# Side-chain swaps in a minibinder against Endonuclease III

The target is Endonuclease III from Bacteria candidate phyla.

Target sequence: MSTKNTIISKEKSELFFQSLKILFPETKAFLNGETHWQFLVAILLSAQMTDIGVNKATESFFKVMKTPQDAIDLGVDKIYEFIKTINFAPKKALYILHSAELLVNEYNGILPKTRKELIKLPGIGMKTAGVFLLNEGFEYAFPVDTHIRRIAQSFGFTESNNVDVIEKDLSEIFPKEQWLELHLRIISYGRKYLSARNIPETIADAWSDLEENVTIYKCL

Starting binder: MTKRDVARRIFKALRRKLRKFLGGNKELYDKVVSKKNFLEFMMAFAMNILKKYGASMTLEELAEKGDELVEKFKFSKELVEYFLQ

The two are predicted to dock like this:
Amino acid sequence: MSTKNTIISKEKSELFFQSLKILFPETKAFLNGETHWQFLVAILLSAQMTDIGVNKATESFFKVMKTPQDAIDLGVDKIYEFIKTINFAPKKALYILHSAELLVNEYNGILPKTRKELIKLPGIGMKTAGVFLLNEGFEYAFPVDTHIRRIAQSFGFTESNNVDVIEKDLSEIFPKEQWLELHLRIISYGRKYLSARNIPETIADAWSDLEENVTIYKCL
Amino acid sequence: MTKRDVARRIFKALRRKLRKFLGGNKELYDKVVSKKNFLEFMMAFAMNILKKYGASMTLEELAEKGDELVEKFKFSKELVEYFLQ
Repeated sequence: MSTKNTIISKEKSELFFQSLKILFPETKAFLNGETHWQFLVAILLSAQMTDIGVNKATESFFKVMKTPQDAIDLGVDKIYEFIKTINFAPKKALYILHSAELLVNEYNGILPKTRKELIKLPGIGMKTAGVFLLNEGFEYAFPVDTHIRRIAQSFGFTESNNVDVIEKDLSEIFPKEQWLELHLRIISYGRKYLSARNIPETIADAWSDLEENVTIYKCL
Repeated sequence: MTKRDVARRIFKALRRKLRKFLGGNKELYDKVVSKKNFLEFMMAFAMNILKKYGASMTLEELAEKGDELVEKFKFSKELVEYFLQ
């Protein structure tokens, strides 16, 4: 038996996309940032943190930090003061400073536009880089976080626990043009309807839940 | 808690009870829950509860009332056959 056979028909993948579009008509990015650097920092801060909490911290922080050089000028203690409500704030403050130093010293203050180069920055892993590149339009990517993994497994888009395999499976099911909107909408669906505490027992239950949620949304 | 949350709780309770009624027959369960007739039944069940009790109960009380009414409800072979049409 092949582990990579398509298990979702084209009709079902389109139904899933359209259903999420009904439930979440707006796909505005959850994080703020006027510059590419600010947006990367916001993504870094969002690890194990709510978007609301990140946005609260960055509201004042991004007024004084627009470029990597600004982070260097502030220093770690001042950066920490702006982000101290963020989970793992001391470590994240160091990541921000050290990434800023690397960008200024090695990249002429310009963010690299490839995943290979972005992951060289302290605190920037494959997921963070993928989210950044997708949202900034530099690269088509389907980054897999906890919500993406749970939903991909629950709906039968993948049989794997491996994030690289899950990313590949999702990339084969959905057209590239859908990836940004779908990524944002799947995260929203996971947050509202499909948490770790209420995982559907079967794939059929997941699809029934989706149809039911759409019906309830439209009728109530 | 919202009215939508109450409806979702009633739907899940009805599906659990259907699964028990069908004796764990996974193929038949999956077929029934995919049917428009079953979805319409569940929506009607939830809407009747919300209409009858919604003005007189908090949302938490309404959710508990929904659980109670689903527990008292009994599926039948004839009703399942209707869903499958």

Every structure and effect reported here comes from computational prediction, not measurement.

## Lys12→Tyr and Arg15→Trp

Together, these swaps yielded a much looser predicted binder. On the binder's first helix, Lys12 had formed a salt bridge with target Asp209, and Arg15 with target Asp205, Asp209 and Glu212. The variant could not be placed reliably, probably because neutral aromatics cannot pair with that acidic patch, though neither swap was tested alone.

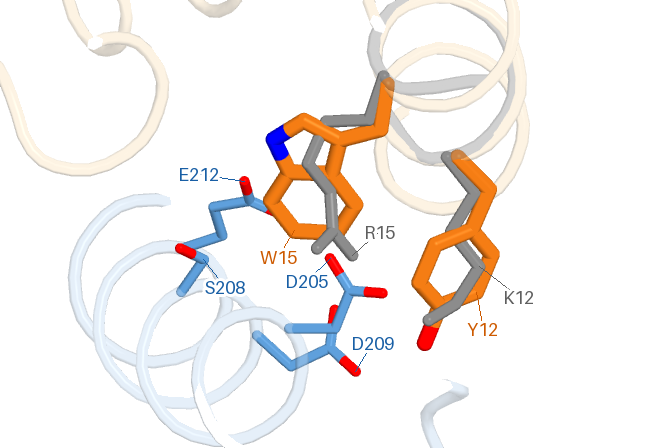
Lys12→Tyr and Arg15→Trp laid onto the earlier pose, with old side chains gray, new ones orange, and target Asp205, Ser208, Asp209 and Glu212 blue. The close-ups each come from a single predicted structure, whose polar contacts are dashed; the discussion ignores those that don't recur across predictions.

## Arg4→Glu and Phe11→His

Under this pair, predicted affinity fell sharply. In the first helix, Arg4 had rested against target Ile216, Tyr217 and Leu220 and hydrogen-bonded to the Tyr217 backbone, while Phe11 lay on target Glu212 and Ile216. No dependable pose emerged. Either the charge reversal or the more polar ring could have been responsible.

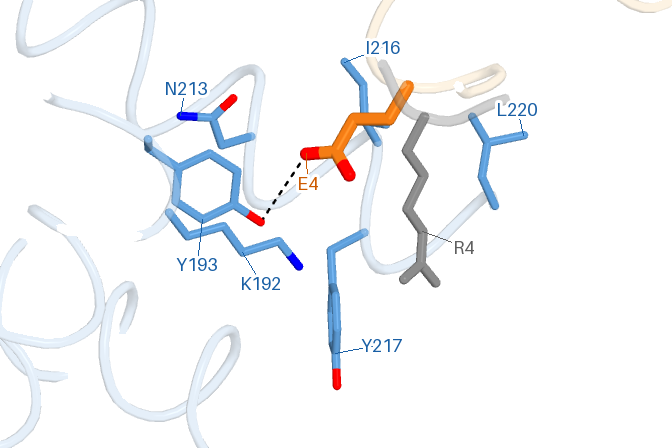
Arg4→Glu, with target residues including Ile216, Tyr217 and Leu220.

## Leu50→Tyr

The computed verdict on this variant was detrimental. Leu50, in the binder's third helix, had packed against target Leu220, and tyrosine did too, so the contacts alone did not explain the decline.

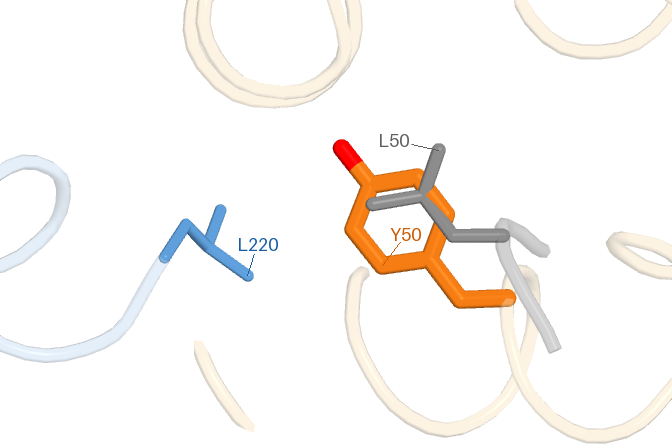
Leu50→Tyr beside target Leu220.

## Lys3→Leu and Met43→Lys

This variant was predicted to bind far less tightly than the baseline. Lys3, in the first helix, had only grazed target Leu220, and Met43, in the third, had brushed target Thr215, Ile216 and Cys219. Afterwards the binding pose was uncertain. A charge beside that largely nonpolar patch may have been costly, but the Lys3 swap could also have contributed.

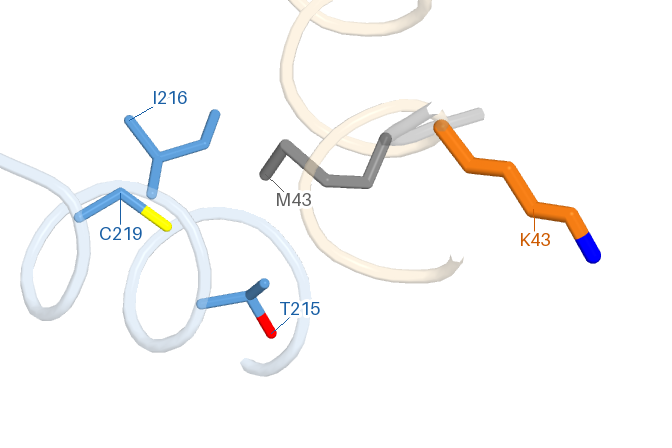
Met43→Lys near target Thr215, Ile216 and Cys219.

## Leu39→Gly

This swap gave a much weaker binder in the model. From the third helix, Leu39 had nestled against target Glu211, Glu212 and Thr215, whereas the glycine variant had no trustworthy pose. Glycine removes the side chain and tends to destabilize helices, and either effect could have mattered.

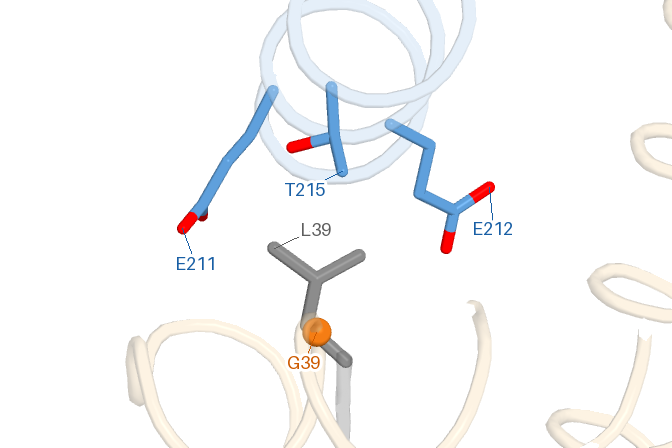
Leu39→Gly opposite target Glu211, Glu212 and Thr215.

## Leu50→Gln

With glutamine here, computed affinity moved downward. The binder's leucine had leaned on target Leu220, but the new side chain kept no consistent contact. A polar amide is presumably a poor partner for that hydrocarbon surface.

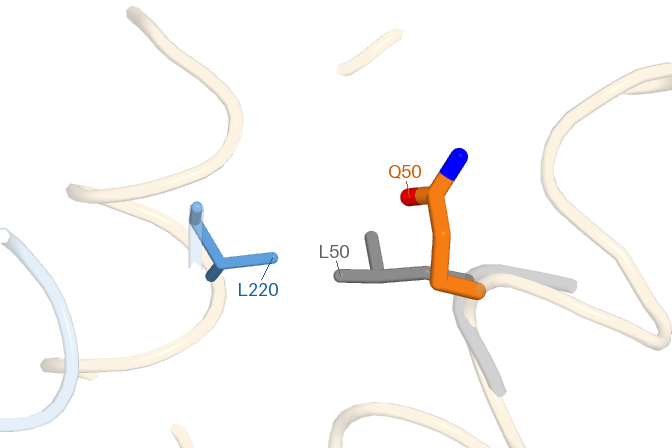
Leu50→Gln near target Leu220.

## Met43→Leu

The model judged this swap inconsequential, and it was not kept. Leucine turned the glancing contacts of binder Met43 with target Thr215 and Cys219 into proper packing, but binder Met47 lost its contact with target Leu220. The gain and loss may have cancelled.

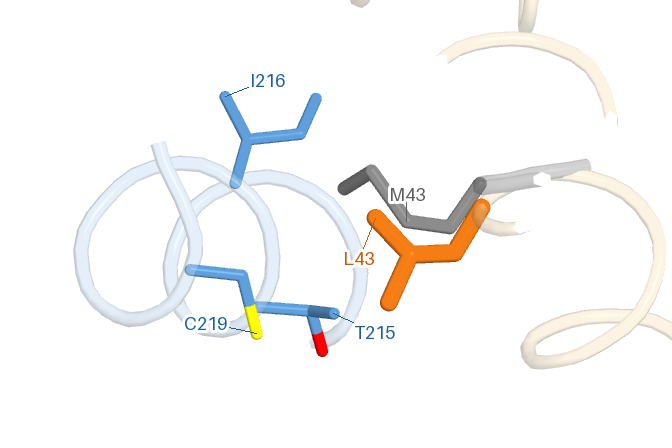
Met43→Leu with target Thr215, Ile216 and Cys219.

## Arg8→Leu

On its own, this swap was expected to leave binding much weaker than the baseline's. Arg8, in the first helix, had lain against target Tyr193 and Ile216, and with leucine the model found no convincing arrangement. Hydrophobicity was apparently not enough, and arginine's reach or polar tip may have been needed.

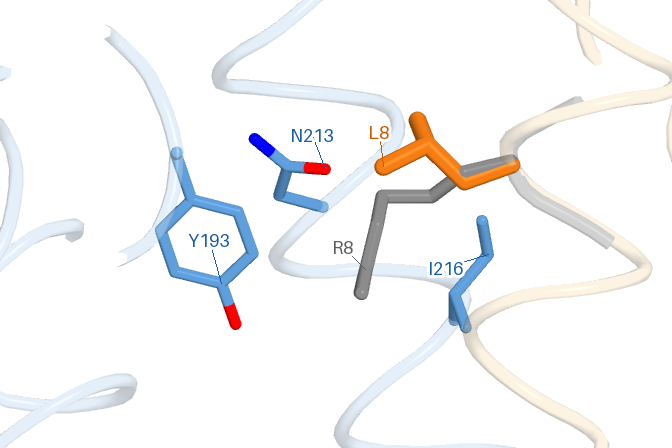
Arg8→Leu with target Tyr193, Asn213 and Ile216.

## Lys26→Glu

This swap yielded a tighter predicted binder, which became the baseline. Lys26, in the second helix, had packed against Thr202 in a target loop, while glutamate only skimmed it. The contacts did not account for the gain, although a better charge balance within the lysine-rich binder is one possibility.

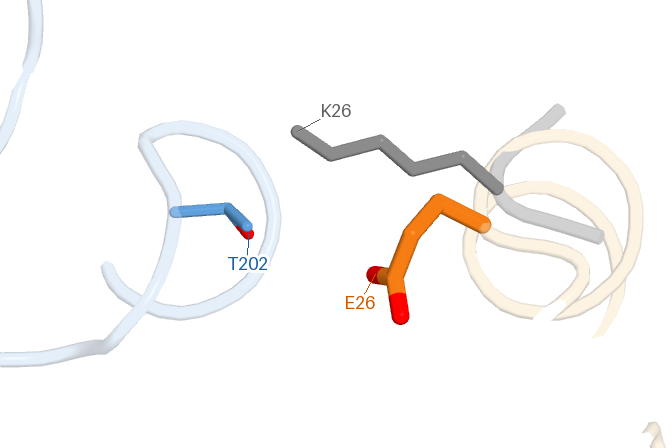
Lys26→Glu beside target Thr202.

## Ala7→Leu and Tyr29→Leu

Predicted affinity dropped steeply under these swaps, and the pose became unreliable. Ala7, in the first helix, had sat against target Ile216, and Tyr29, in the second, had hydrogen-bonded to target Asp205. Leucine might have crowded the first site and could not supply the hydrogen bond at the second, but the two effects were not separated.

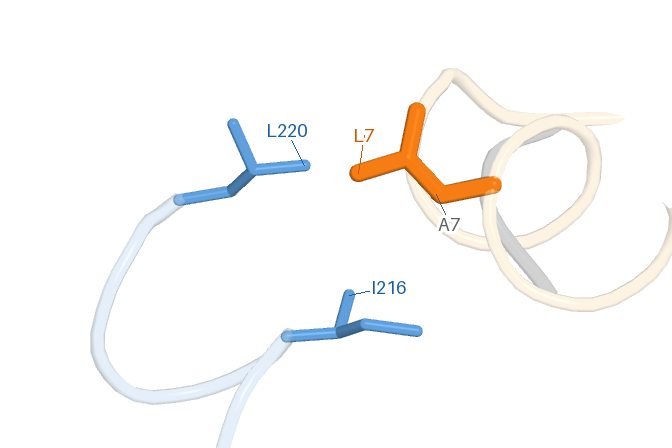
Ala7→Leu near target Ile216 and Leu220.

## Arg19→His

This variant came out as detrimental in the prediction. Arg19, in the first helix, had formed salt bridges with target Glu201 and Asp205. Histidine held no lasting contact, probably because it is shorter and mostly uncharged at neutral pH.

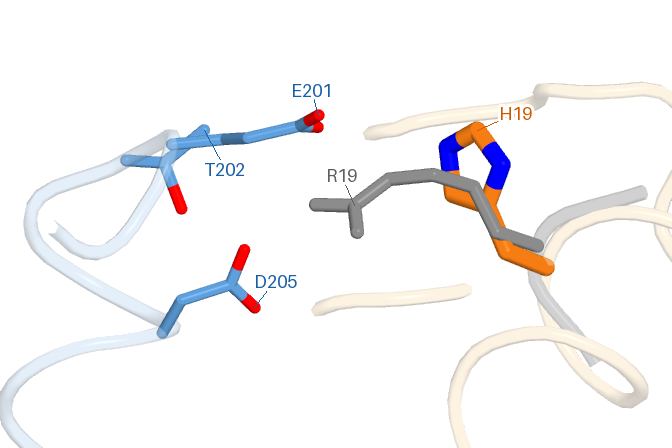
Arg19→His with target Glu201, Thr202 and Asp205.

## Leu50→Met

By the model's estimate, this variant bound less tightly than the baseline. Binder Leu50's packing against target Leu220 dwindled to a light touch with methionine. Given that tyrosine and glutamine also fell short, leucine's compact, branched shape seemed to matter as well as its hydrophobicity.

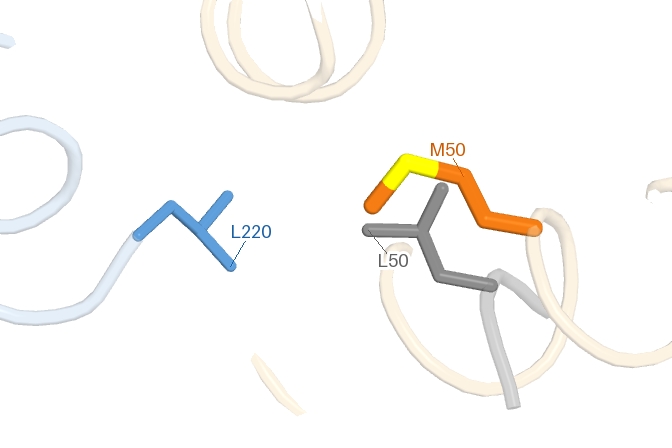
Leu50→Met beside target Leu220.

## Leu39→Phe

Phenylalanine here produced a far looser binder in the calculation. Binder Leu39's packing against target Glu211, Glu212 and Thr215 gave way to an unresolved pose. Since glycine had fared badly too, the site appeared to need a medium-sized side chain.

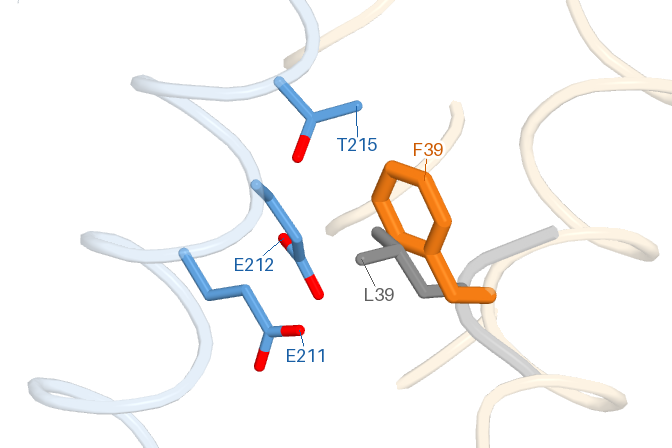
Leu39→Phe opposite target Glu211, Glu212 and Thr215.

## Phe11→Trp

Under this swap, modelled affinity fell a long way. Binder Phe11 had fitted against target Glu212 and Ile216, but the tryptophan variant could not be positioned with any certainty. The larger double ring may have been too bulky for the space between the helices.

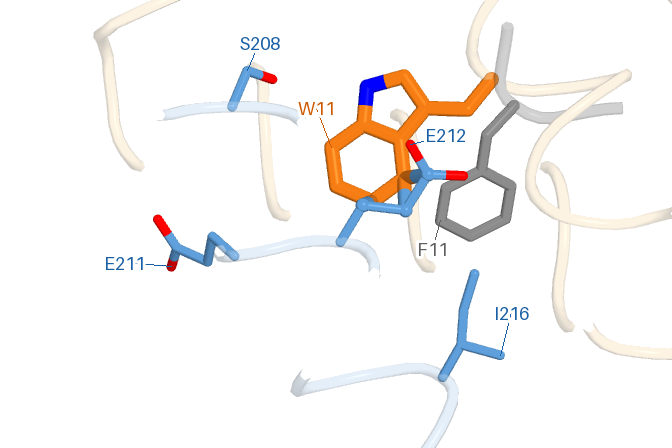
Phe11→Trp with target Ser208, Glu211, Glu212 and Ile216.

## Phe11→Met

The computed verdict was beneficial, and this variant, still carrying Glu26, became the baseline. Binder Met11 packed on target Glu212 and Ile216 just as phenylalanine had, although binder Leu39 lost touch with target Thr215. Considered alongside tryptophan, this suggested that a slimmer, flexible hydrophobic chain fits better than a ring.

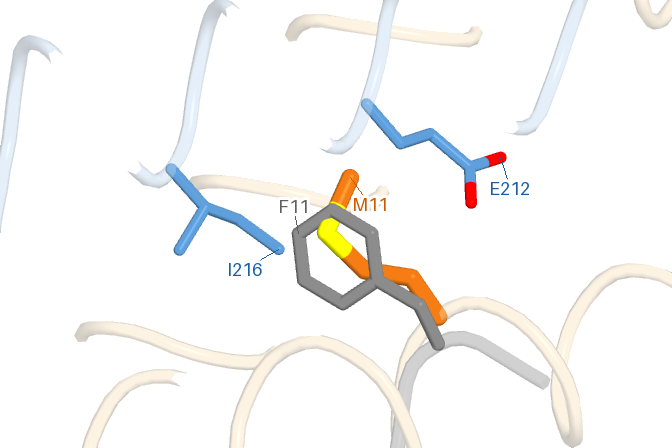
Phe11→Met against target Glu212 and Ile216.

## Arg19→His and Leu50→Met

Combined, these swaps were predicted to bind much less tightly than the baseline. Binder residue 19 again lost its salt bridges to target Glu201 and Asp205. Met50 did pack on target Leu220 this time, but binder Met43 slipped off target Ile216. Each swap had hurt the previous baseline, so their costs plausibly accumulated.

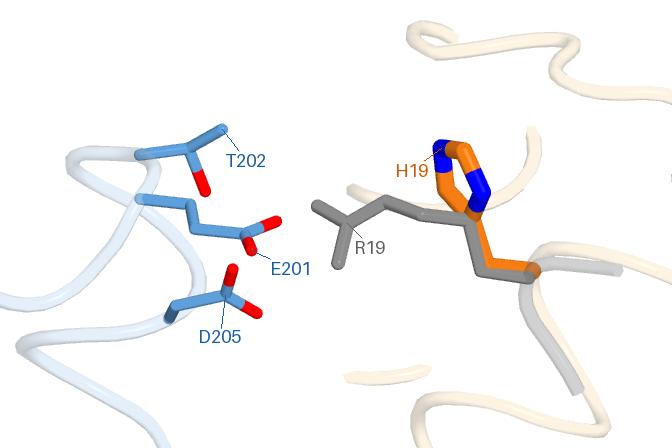
Arg19→His near target Glu201, Thr202 and Asp205.

## Arg4→Gln and Met42→Lys

This pair yielded a tighter binder in the model and was kept. Binder Gln4 retained arginine's packing on target Ile216 and Leu220 but gave up both contacts with Tyr217, including the backbone hydrogen bond. In the third helix, Lys42 preserved methionine's packing on target Glu212 and added a salt bridge to it. That charge pair is an appealing explanation, but neither swap was tested separately.

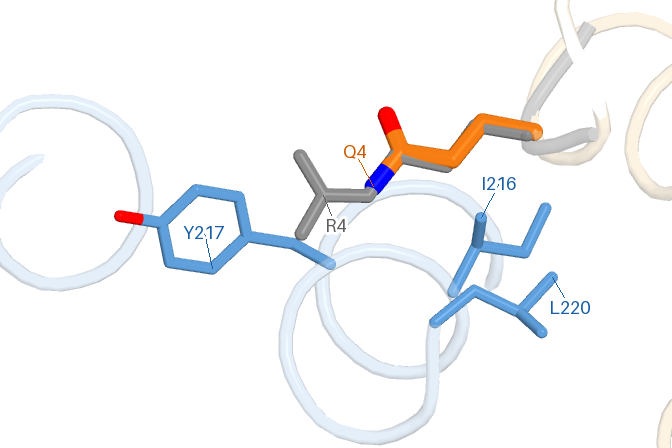
Arg4→Gln with target Ile216, Tyr217 and Leu220.

## The resulting design

The best design carried Arg4→Gln, Phe11→Met, Lys26→Glu and Met42→Lys. It was predicted to bind far better than the starting binder, and its modelled interface was a confident one.

Final sequence: MTKQDVARRIMKALRRKLRKFLGGNEELYDKVVSKKNFLEFKMAFAMNILKKYGASMTLEELAEKGDELVEKFKFSKELVEYFLQ

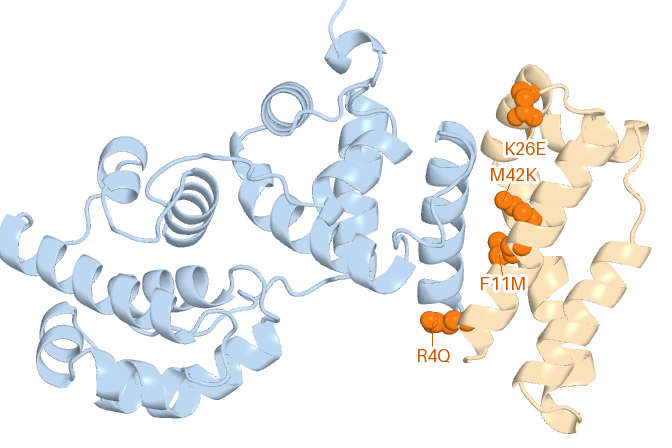
The whole final complex, with the target pale blue, the binder pale orange, and side chains that differ from the start as orange spheres.

## What this target wants from a binder

The predictions favor positive charge facing the target's acidic stretch: binder Arg15 against Asp205, Asp209 and Glu212, Arg19 against Glu201 and Asp205, and Lys42 against Glu212. Binder Tyr29 adds a hydrogen bond to target Asp205. Of these positions, only 19 was changed in isolation. Glutamate was preferred to lysine at binder position 26, which contributed little direct contact.

Around target Ile216 and Leu220, the predictions favor small or medium, mostly nonpolar side chains: binder Ala7, Met11, Met43 (leucine did about as well), Met47 and Leu50, with Gln4 alongside. They also favor binder Leu39 against target Glu211 and Glu212, and binder Arg8, which in the final model packed on target Tyr193 and hydrogen-bonded to Asn213.

The predictions argue against tryptophan at binder position 11, glycine or phenylalanine at 39, leucine at 8, histidine at 19, and tyrosine, glutamine or methionine at 50. Extra bulk did not improve modelled binding in any variant that tested it alone.